User: The target is the UPF0102 protein AX767_08530 from Comamonadaceae: MGFLQNNNRTAGSATTTTTKQRGDAAEDAALAHLQDAGLVLVARNYRTPGRGGGEIDLIMRDPRDGTLAFVEVRQRASGTHGGAGGSITHVKQRRIVFAARHYLGRLRSLPPCRFDVVLVEAGTIEWLQGAFDAG
The starting binder is a nanobody, numbered sequentially: DVQLVESGGGLVQAGGSLGLSCAASGTTGNPISMGWYRQAPGKQREMVATSYVDGDTEYADSAKGRFTISRDNAKNTVYLQMNSLKPEDTAVYYCNYRELRRRSLAADYWGQGTQVTVSS

The predicted pose of the binder on its target:
Amino acid sequence: MGFLQNNNRTAGSATTTTTKQRGDAAEDAALAHLQDAGLVLVARNYRTPGRGGGEIDLIMRDPRDGTLAFVEVRQRASGTHGGAGGSITHVKQRRIVFAARHYLGRLRSLPPCRFDVVLVEAGTIEWLQGAFDAG
Amino acid sequence: DVQLVESGGGLVQAGGSLGLSCAASGTTGNPISMGWYRQAPGKQREMVATSYVDGDTEYADSAKGRFTISRDNAKNTVYLQMNSLKPEDTAVYYCNYRELRRRSLAADYWGQGTQVTVSS
């Protein structure tokens, strides 16, 4: 029991950060950065119902003008910085736009909106406002 | 530039049925939703049924079980089949179309409305 349990659980929980834990940490850092910039969190991990839909990592509101920012958080690969690192595939863009359309449809009034990307690497944050449009 | 063409309203006896249709033309954006709202005299406009981009639908409690929304994406047209009509359903029914434009501007469009009158 303990000998096999310790080996599996200790190795998995004590010494190895999972891809999910790294993604959650990057999202937390992005959120903190956006909140420090004055944005208010509306929703996290917004998913459309059913299979094959879309997902938005963070939905933020700018209280100064009411704009909704639909935010994709990405962990930046080492050495990729700037425009190329901020690009996401057209497939991913369409899925994010689909989720935004789903979210917007349930609002009483339609605010201005934009699509942002936040790149995270080891505490370094690059916030690309309006990184793509609804296309 | 978007135009919504509604049809199907009229006078019907309580317990009867009506079908409404609304065709959207001149659309340039990514559809968000199409649906039906209604406004009775002296009341606020309220949602009746909405068809969302993911194929999901939403109904007001007063409409559930009696009304059915459907959509023909090829014709950009939404339909409302109204069965078991009650005098309380008497209202002007408005088609609503929402789209997300390329510059990420959500736009909201309304038809001129069609009267539905349910006599007791």
Where do they meet?

Reply: The nanobody's CDR loops cover the target's helix at Val97 to Arg106, the following loop, the strand at Cys113 to Phe115, and the tail around Ala134. All structures and binding changes here are computed, with no measurement to confirm them.

User: Rate arginine 98 to asparagine, in the binder's CDR3.

Reply: Harmful, most likely. Arg98 hydrogen-bonds to the target's backbone at Leu107 and Arg108. Asparagine still touches target Leu110 but seems too short to make those bonds.

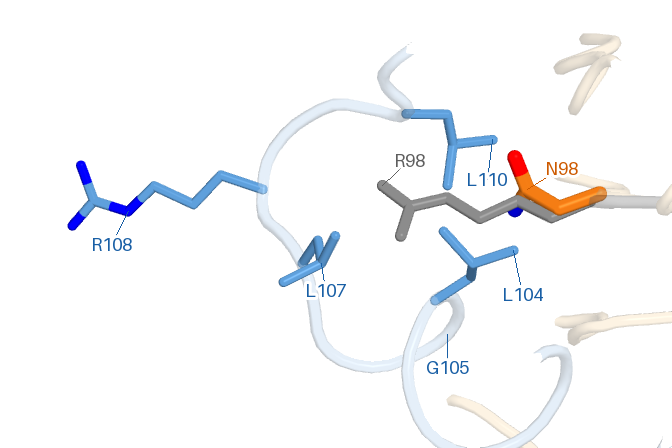
Arginine 98 to asparagine near Leu107, Arg108 and Leu110, with the old side chain gray, the new one orange and target residues blue. Dashes in these pictures mark polar contacts in a single prediction; only those that persist from model to model count as bonds in the text.

User: How does serine 33 to glutamine, in CDR1, compare with the running best?

Reply: It probably underperforms. Ser33 has no stable contact and glutamine only grazes target Gly105, so the contacts don't explain the drop.

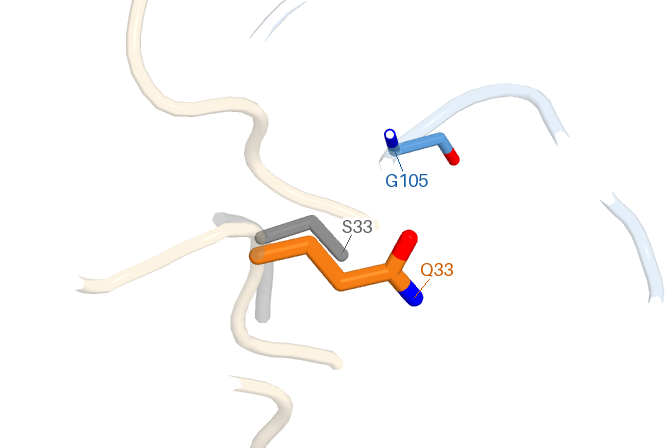
Serine 33 to glutamine near target Gly105.

User: Weaker or stronger with alanine 106 to proline, in CDR3?

Reply: Stronger, by prediction. Alanine touches target Leu110, while proline also reaches Pro111 and Cys113, and binder Ser104 gains a hydrogen bond to the backbone of target Ala134. The ring plausibly adds nonpolar contact and steadies the loop. This variant becomes the running best.

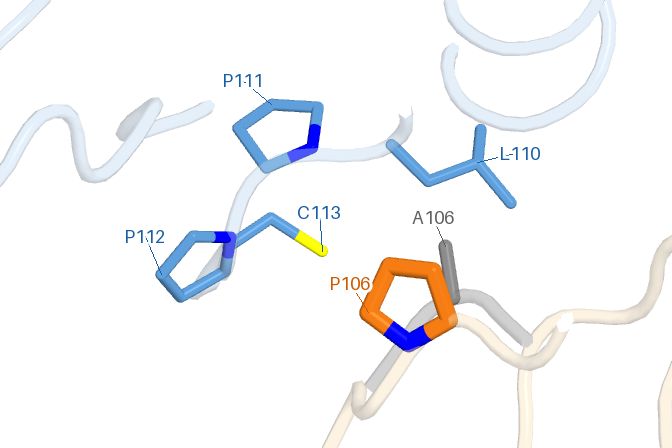
Alanine 106 to proline near target Leu110, Pro111 and Cys113.

User: Is the binder less sticky with aspartate 54 to tyrosine, in CDR2?

Reply: Yes, it is predicted to be. Asp54 hydrogen-bonds to target His102 and forms a salt bridge with Arg106. Tyrosine meets the target's Phe98 and His102 but gives up the charge pairing, and binder Val53 loses its packing.

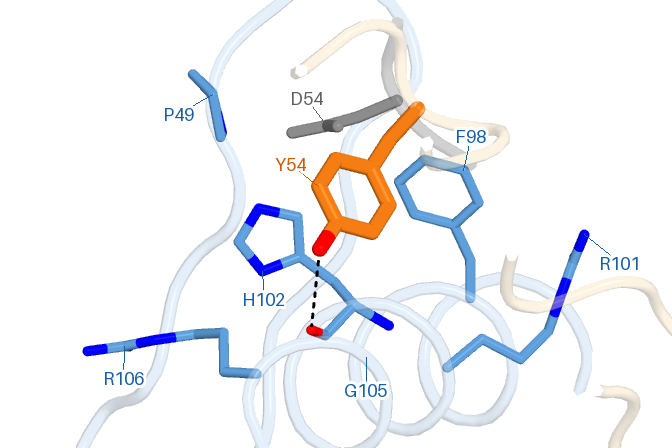
Aspartate 54 to tyrosine near target Phe98, His102 and Arg106.

User: Rate tyrosine 52 to glutamate, also in CDR2.

Reply: Most likely harmful. Tyr52 lies against target Gly105 and Arg106. Glutamate keeps only Gly105, and binder Asp54 loses its salt bridge. A broad ring apparently suits this spot better than another negative charge.

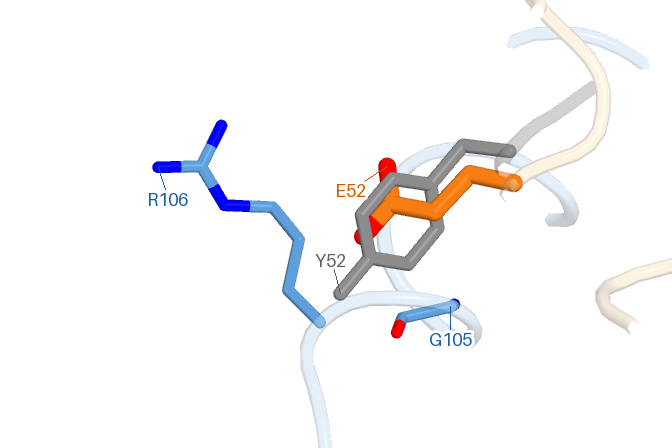
Tyrosine 52 to glutamate near target Gly105 and Arg106.

User: Evaluate leucine 100 to lysine, in CDR3.

Reply: It probably falls far below the running best. Leu100 nestles among the target's Arg101, Leu104, Phe115 and Ala134. With lysine, the complex cannot be placed reliably, perhaps because a positive charge fits badly in a largely nonpolar pocket beside an arginine.

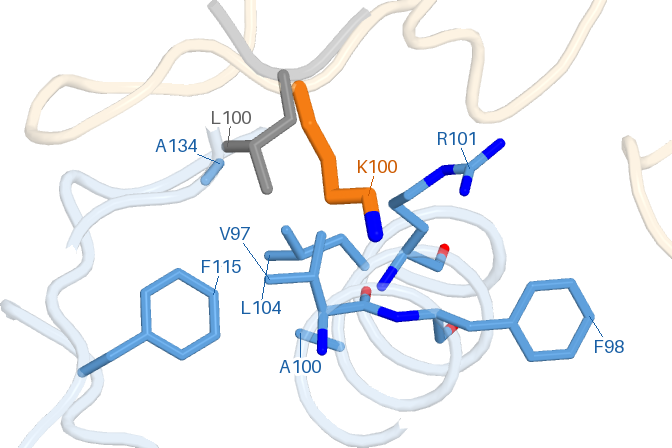
Leucine 100 to lysine, laid onto the earlier pose, near target Arg101, Leu104, Phe115 and Ala134.

User: Weaker or stronger with proline 31 to leucine, in CDR1?

Reply: Stronger, in the prediction. Both residues hydrogen-bond through their backbone to target Arg101, so any benefit may be indirect: binder Arg102 regains a backbone bond to target Ala134 seen in the starting design. Leu31 joins the running best.

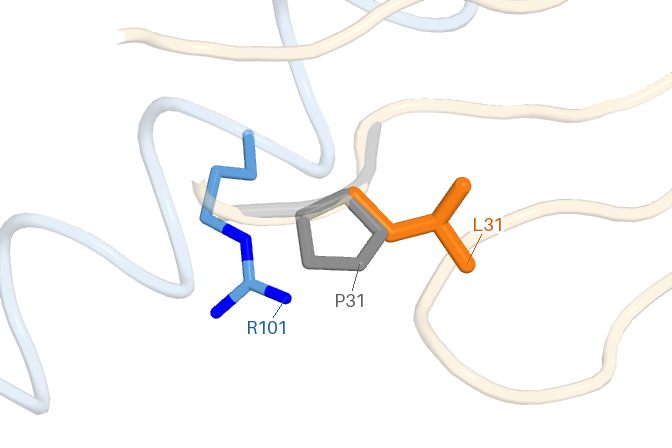
Proline 31 to leucine near target Arg101.

User: Does leucine 31 to tyrosine make it less sticky?

Reply: No, it should be about equally sticky. The backbone bond to target Arg101 persists. Binder Val53 gains contact with target His102, while binder Ile32 and Arg102 lose their links to target Leu110 and Ala134, respectively. Leucine stays.

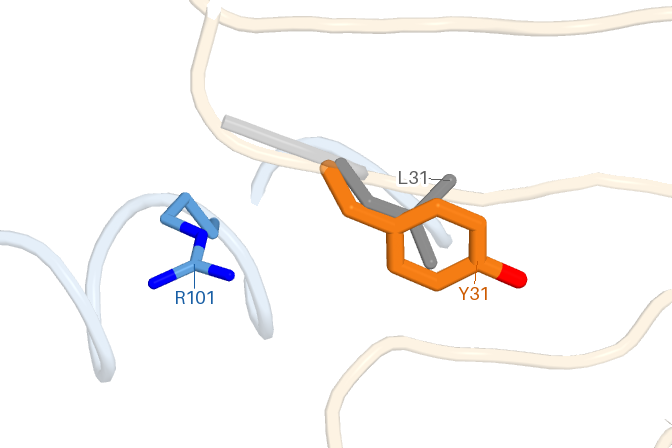
Leucine 31 to tyrosine near target Arg101.

User: Rate aspartate 54 to valine.

Reply: Very harmful, most likely. Valine rests against the target's Pro49, Phe98 and His102 but forfeits the hydrogen bond to His102 and the salt bridge to Arg106. As with tyrosine, extra packing seems a poor trade for aspartate's polar contacts.

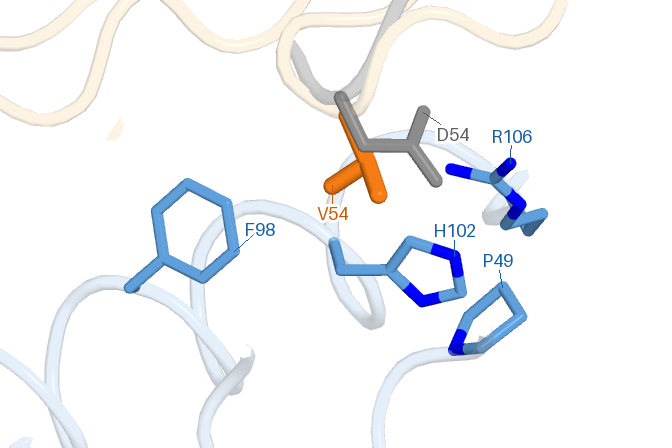
Aspartate 54 to valine near target Pro49, Phe98, His102 and Arg106.

User: Evaluate aspartate 56 to histidine in CDR2 together with serine 104 to threonine in CDR3.

Reply: The pair probably underperforms the running best. Histidine loses Asp56's salt bridge to target Arg106 and finds no lasting partner. Thr104 trades serine's bond to target Ala134 for bonds to the Cys113 backbone and wider packing along that strand. This variant alone cannot apportion the loss.

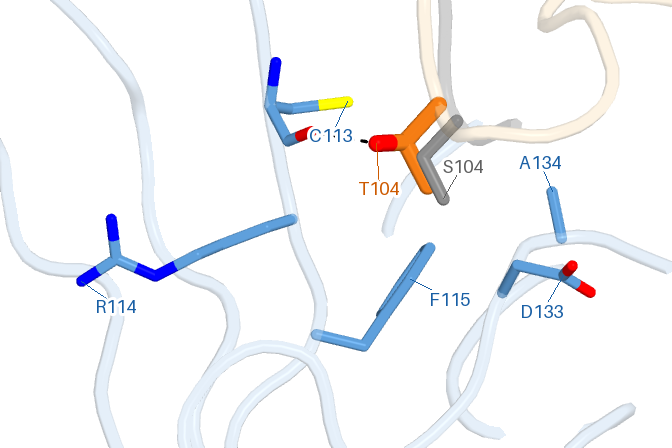
Serine 104 to threonine near target Cys113, Arg114, Phe115 and Asp133.

User: Weaker or stronger with alanine 107 to proline, in CDR3?

Reply: Much weaker, by prediction. Alanine only brushes target Leu110, and proline makes no stable contact. Binder Leu105 picks up target Pro112, but binder Asn30, Ile32 and Arg102 all lose contacts, suggesting that proline here distorts the loop and shifts the fit.

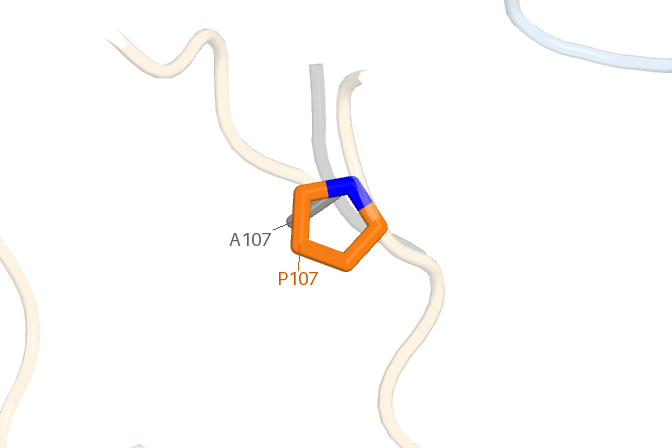
Alanine 107 to proline, with no target residue close enough to draw.

User: Is it less sticky with valine 53 to tryptophan, in CDR2?

Reply: Yes, far less, according to the prediction. Both side chains lie against target Phe98 and Arg101. CDR3 gains contacts, but binder Asp54 loses target His102 and binder Ile32 loses target Leu110. Tryptophan may simply be too bulky.

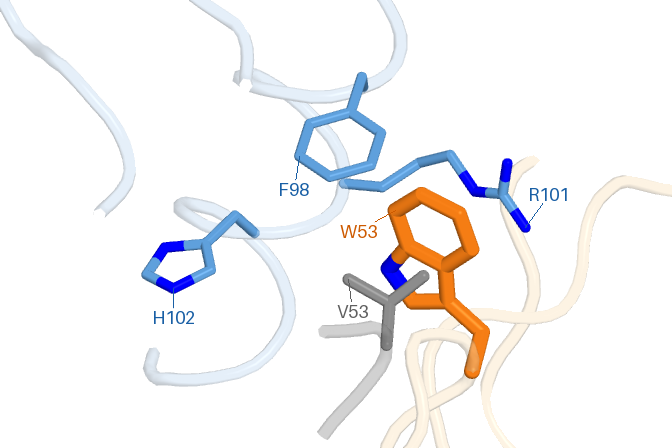
Valine 53 to tryptophan near target Phe98, Arg101 and His102.

User: Rate arginine 102 to valine, in CDR3.

Reply: Neutral, most likely. Arg102's backbone bond to target Ala134 gives way to a glancing contact with Asp133, so that bond appears dispensable. The running best keeps arginine.

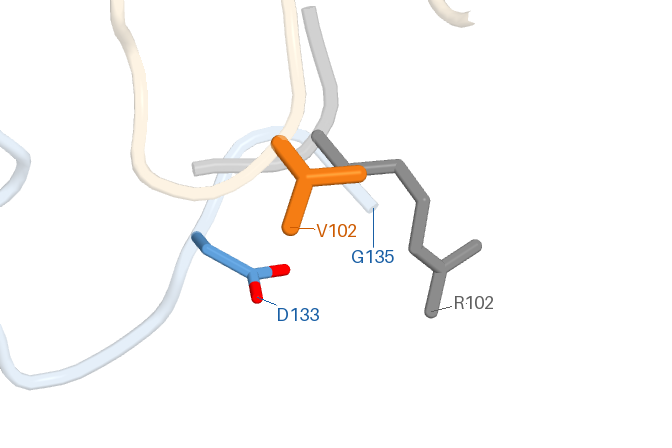
Arginine 102 to valine near target Asp133 and Gly135.

User: Evaluate asparagine 30 to aspartate, in CDR1.

Reply: It probably matches the running best. Both touch target Arg101, but aspartate forms no salt bridge with it, and binder residues 30 and 102 lose their bonds to target Ala134. The replacement is not kept.

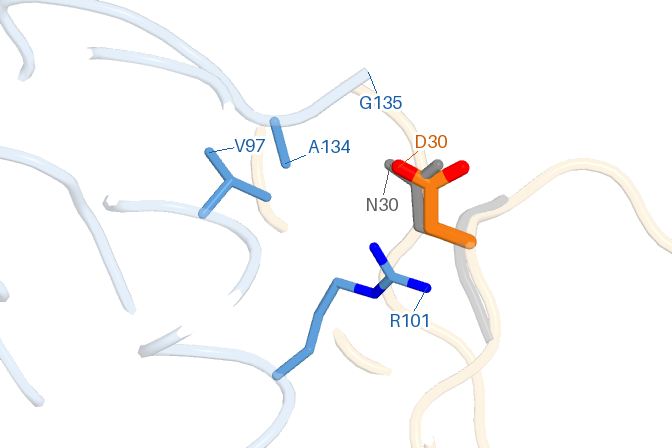
Asparagine 30 to aspartate near target Arg101 and Ala134.

User: Weaker or stronger with serine 104 to threonine alone?

Reply: Neither, as modelled, so serine stays. Ser104 touches target Cys113 and Phe115 and bonds to Ala134, whereas threonine now holds no stable contact. That this costs so little points to the Asp56 replacement as the likely problem in the earlier pair.

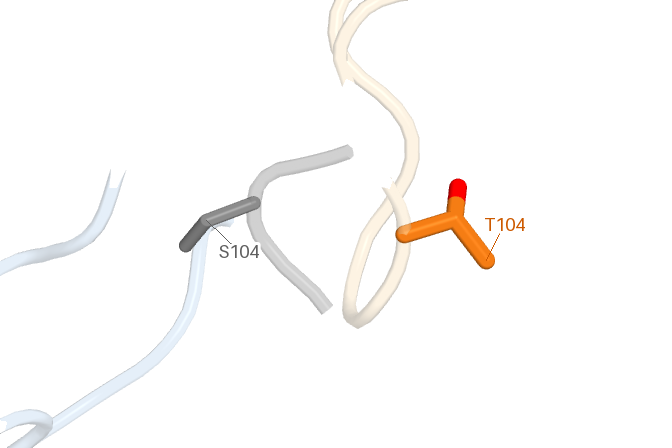
Serine 104 to threonine, with the old binder laid onto the new pose and no target residue close enough to draw.

User: Is it less sticky with asparagine 30 to leucine plus valine 53 to phenylalanine?

Reply: No, it is predicted to be stickier, and both enter the running best. Leu30 still touches target Arg101 but drops the bond to Ala134. Phe53 adds target His102 to valine's Phe98 and Arg101, while binder Asp54 loses His102. Binder Pro106 and Asp108 gain target Leu104 and Leu110, respectively. Neither replacement can be credited separately.

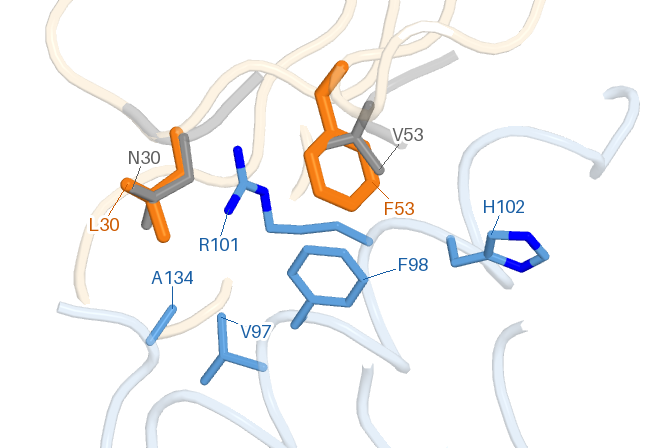
Valine 53 to phenylalanine and asparagine 30 to leucine near target Phe98, Arg101, His102 and Ala134.

User: Rate phenylalanine 53 to leucine.

Reply: Harmful, most likely. Leucine keeps target Phe98 and Arg101 but misses His102. Binder Asp54 recovers its hydrogen bond, while Pro106 and Asp108 lose their new contacts. Phenylalanine may offer the reach leucine lacks without tryptophan's bulk.

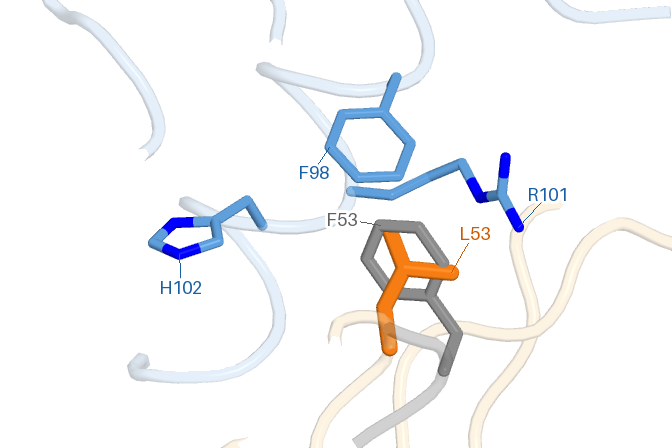
Phenylalanine 53 to leucine near target Phe98, Arg101 and His102.

User: Which design is best overall?

Reply: The one carrying Leu30, Leu31, Phe53 and Pro106, which has a confidently modelled interface and is predicted to bind far better than the start: DVQLVESGGGLVQAGGSLGLSCAASGTTGLLISMGWYRQAPGKQREMVATSYFDGDTEYADSAKGRFTISRDNAKNTVYLQMNSLKPEDTAVYYCNYRELRRRSLPADYWGQGTQVTVSS

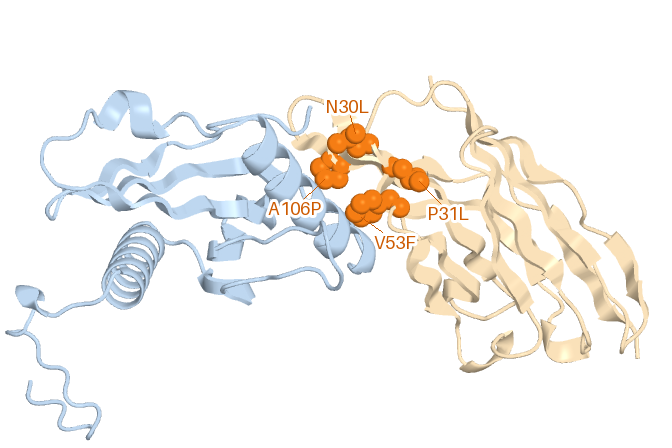
The final complex, with the target pale blue, the binder pale orange and side chains that differ from the start as orange spheres.

User: What does this target want from a binder?

Reply: The predictions favor nonpolar packing flanked by specific polar contacts. In CDR3, they favor leucine at 100 in the pocket by target Phe115, proline at 106 against the target's Leu110 to Cys113, and a long arginine at 98 reaching the target's loop backbone.

Along the target's helix, they favor binder Tyr52 and Phe53 for aromatic packing and Asp56 to pair with target Arg106. Aspartate also beats both replacements at binder position 54, although its contacts fade in the final design. Position 31 does better with leucine or tyrosine than proline, and 30, 102 and 104 tolerate some change.

In the binder, they argue against glutamine at 33, glutamate at 52, leucine at 53 and tyrosine at 54, and most strongly against lysine at 100, valine at 54, tryptophan at 53 and proline at 107.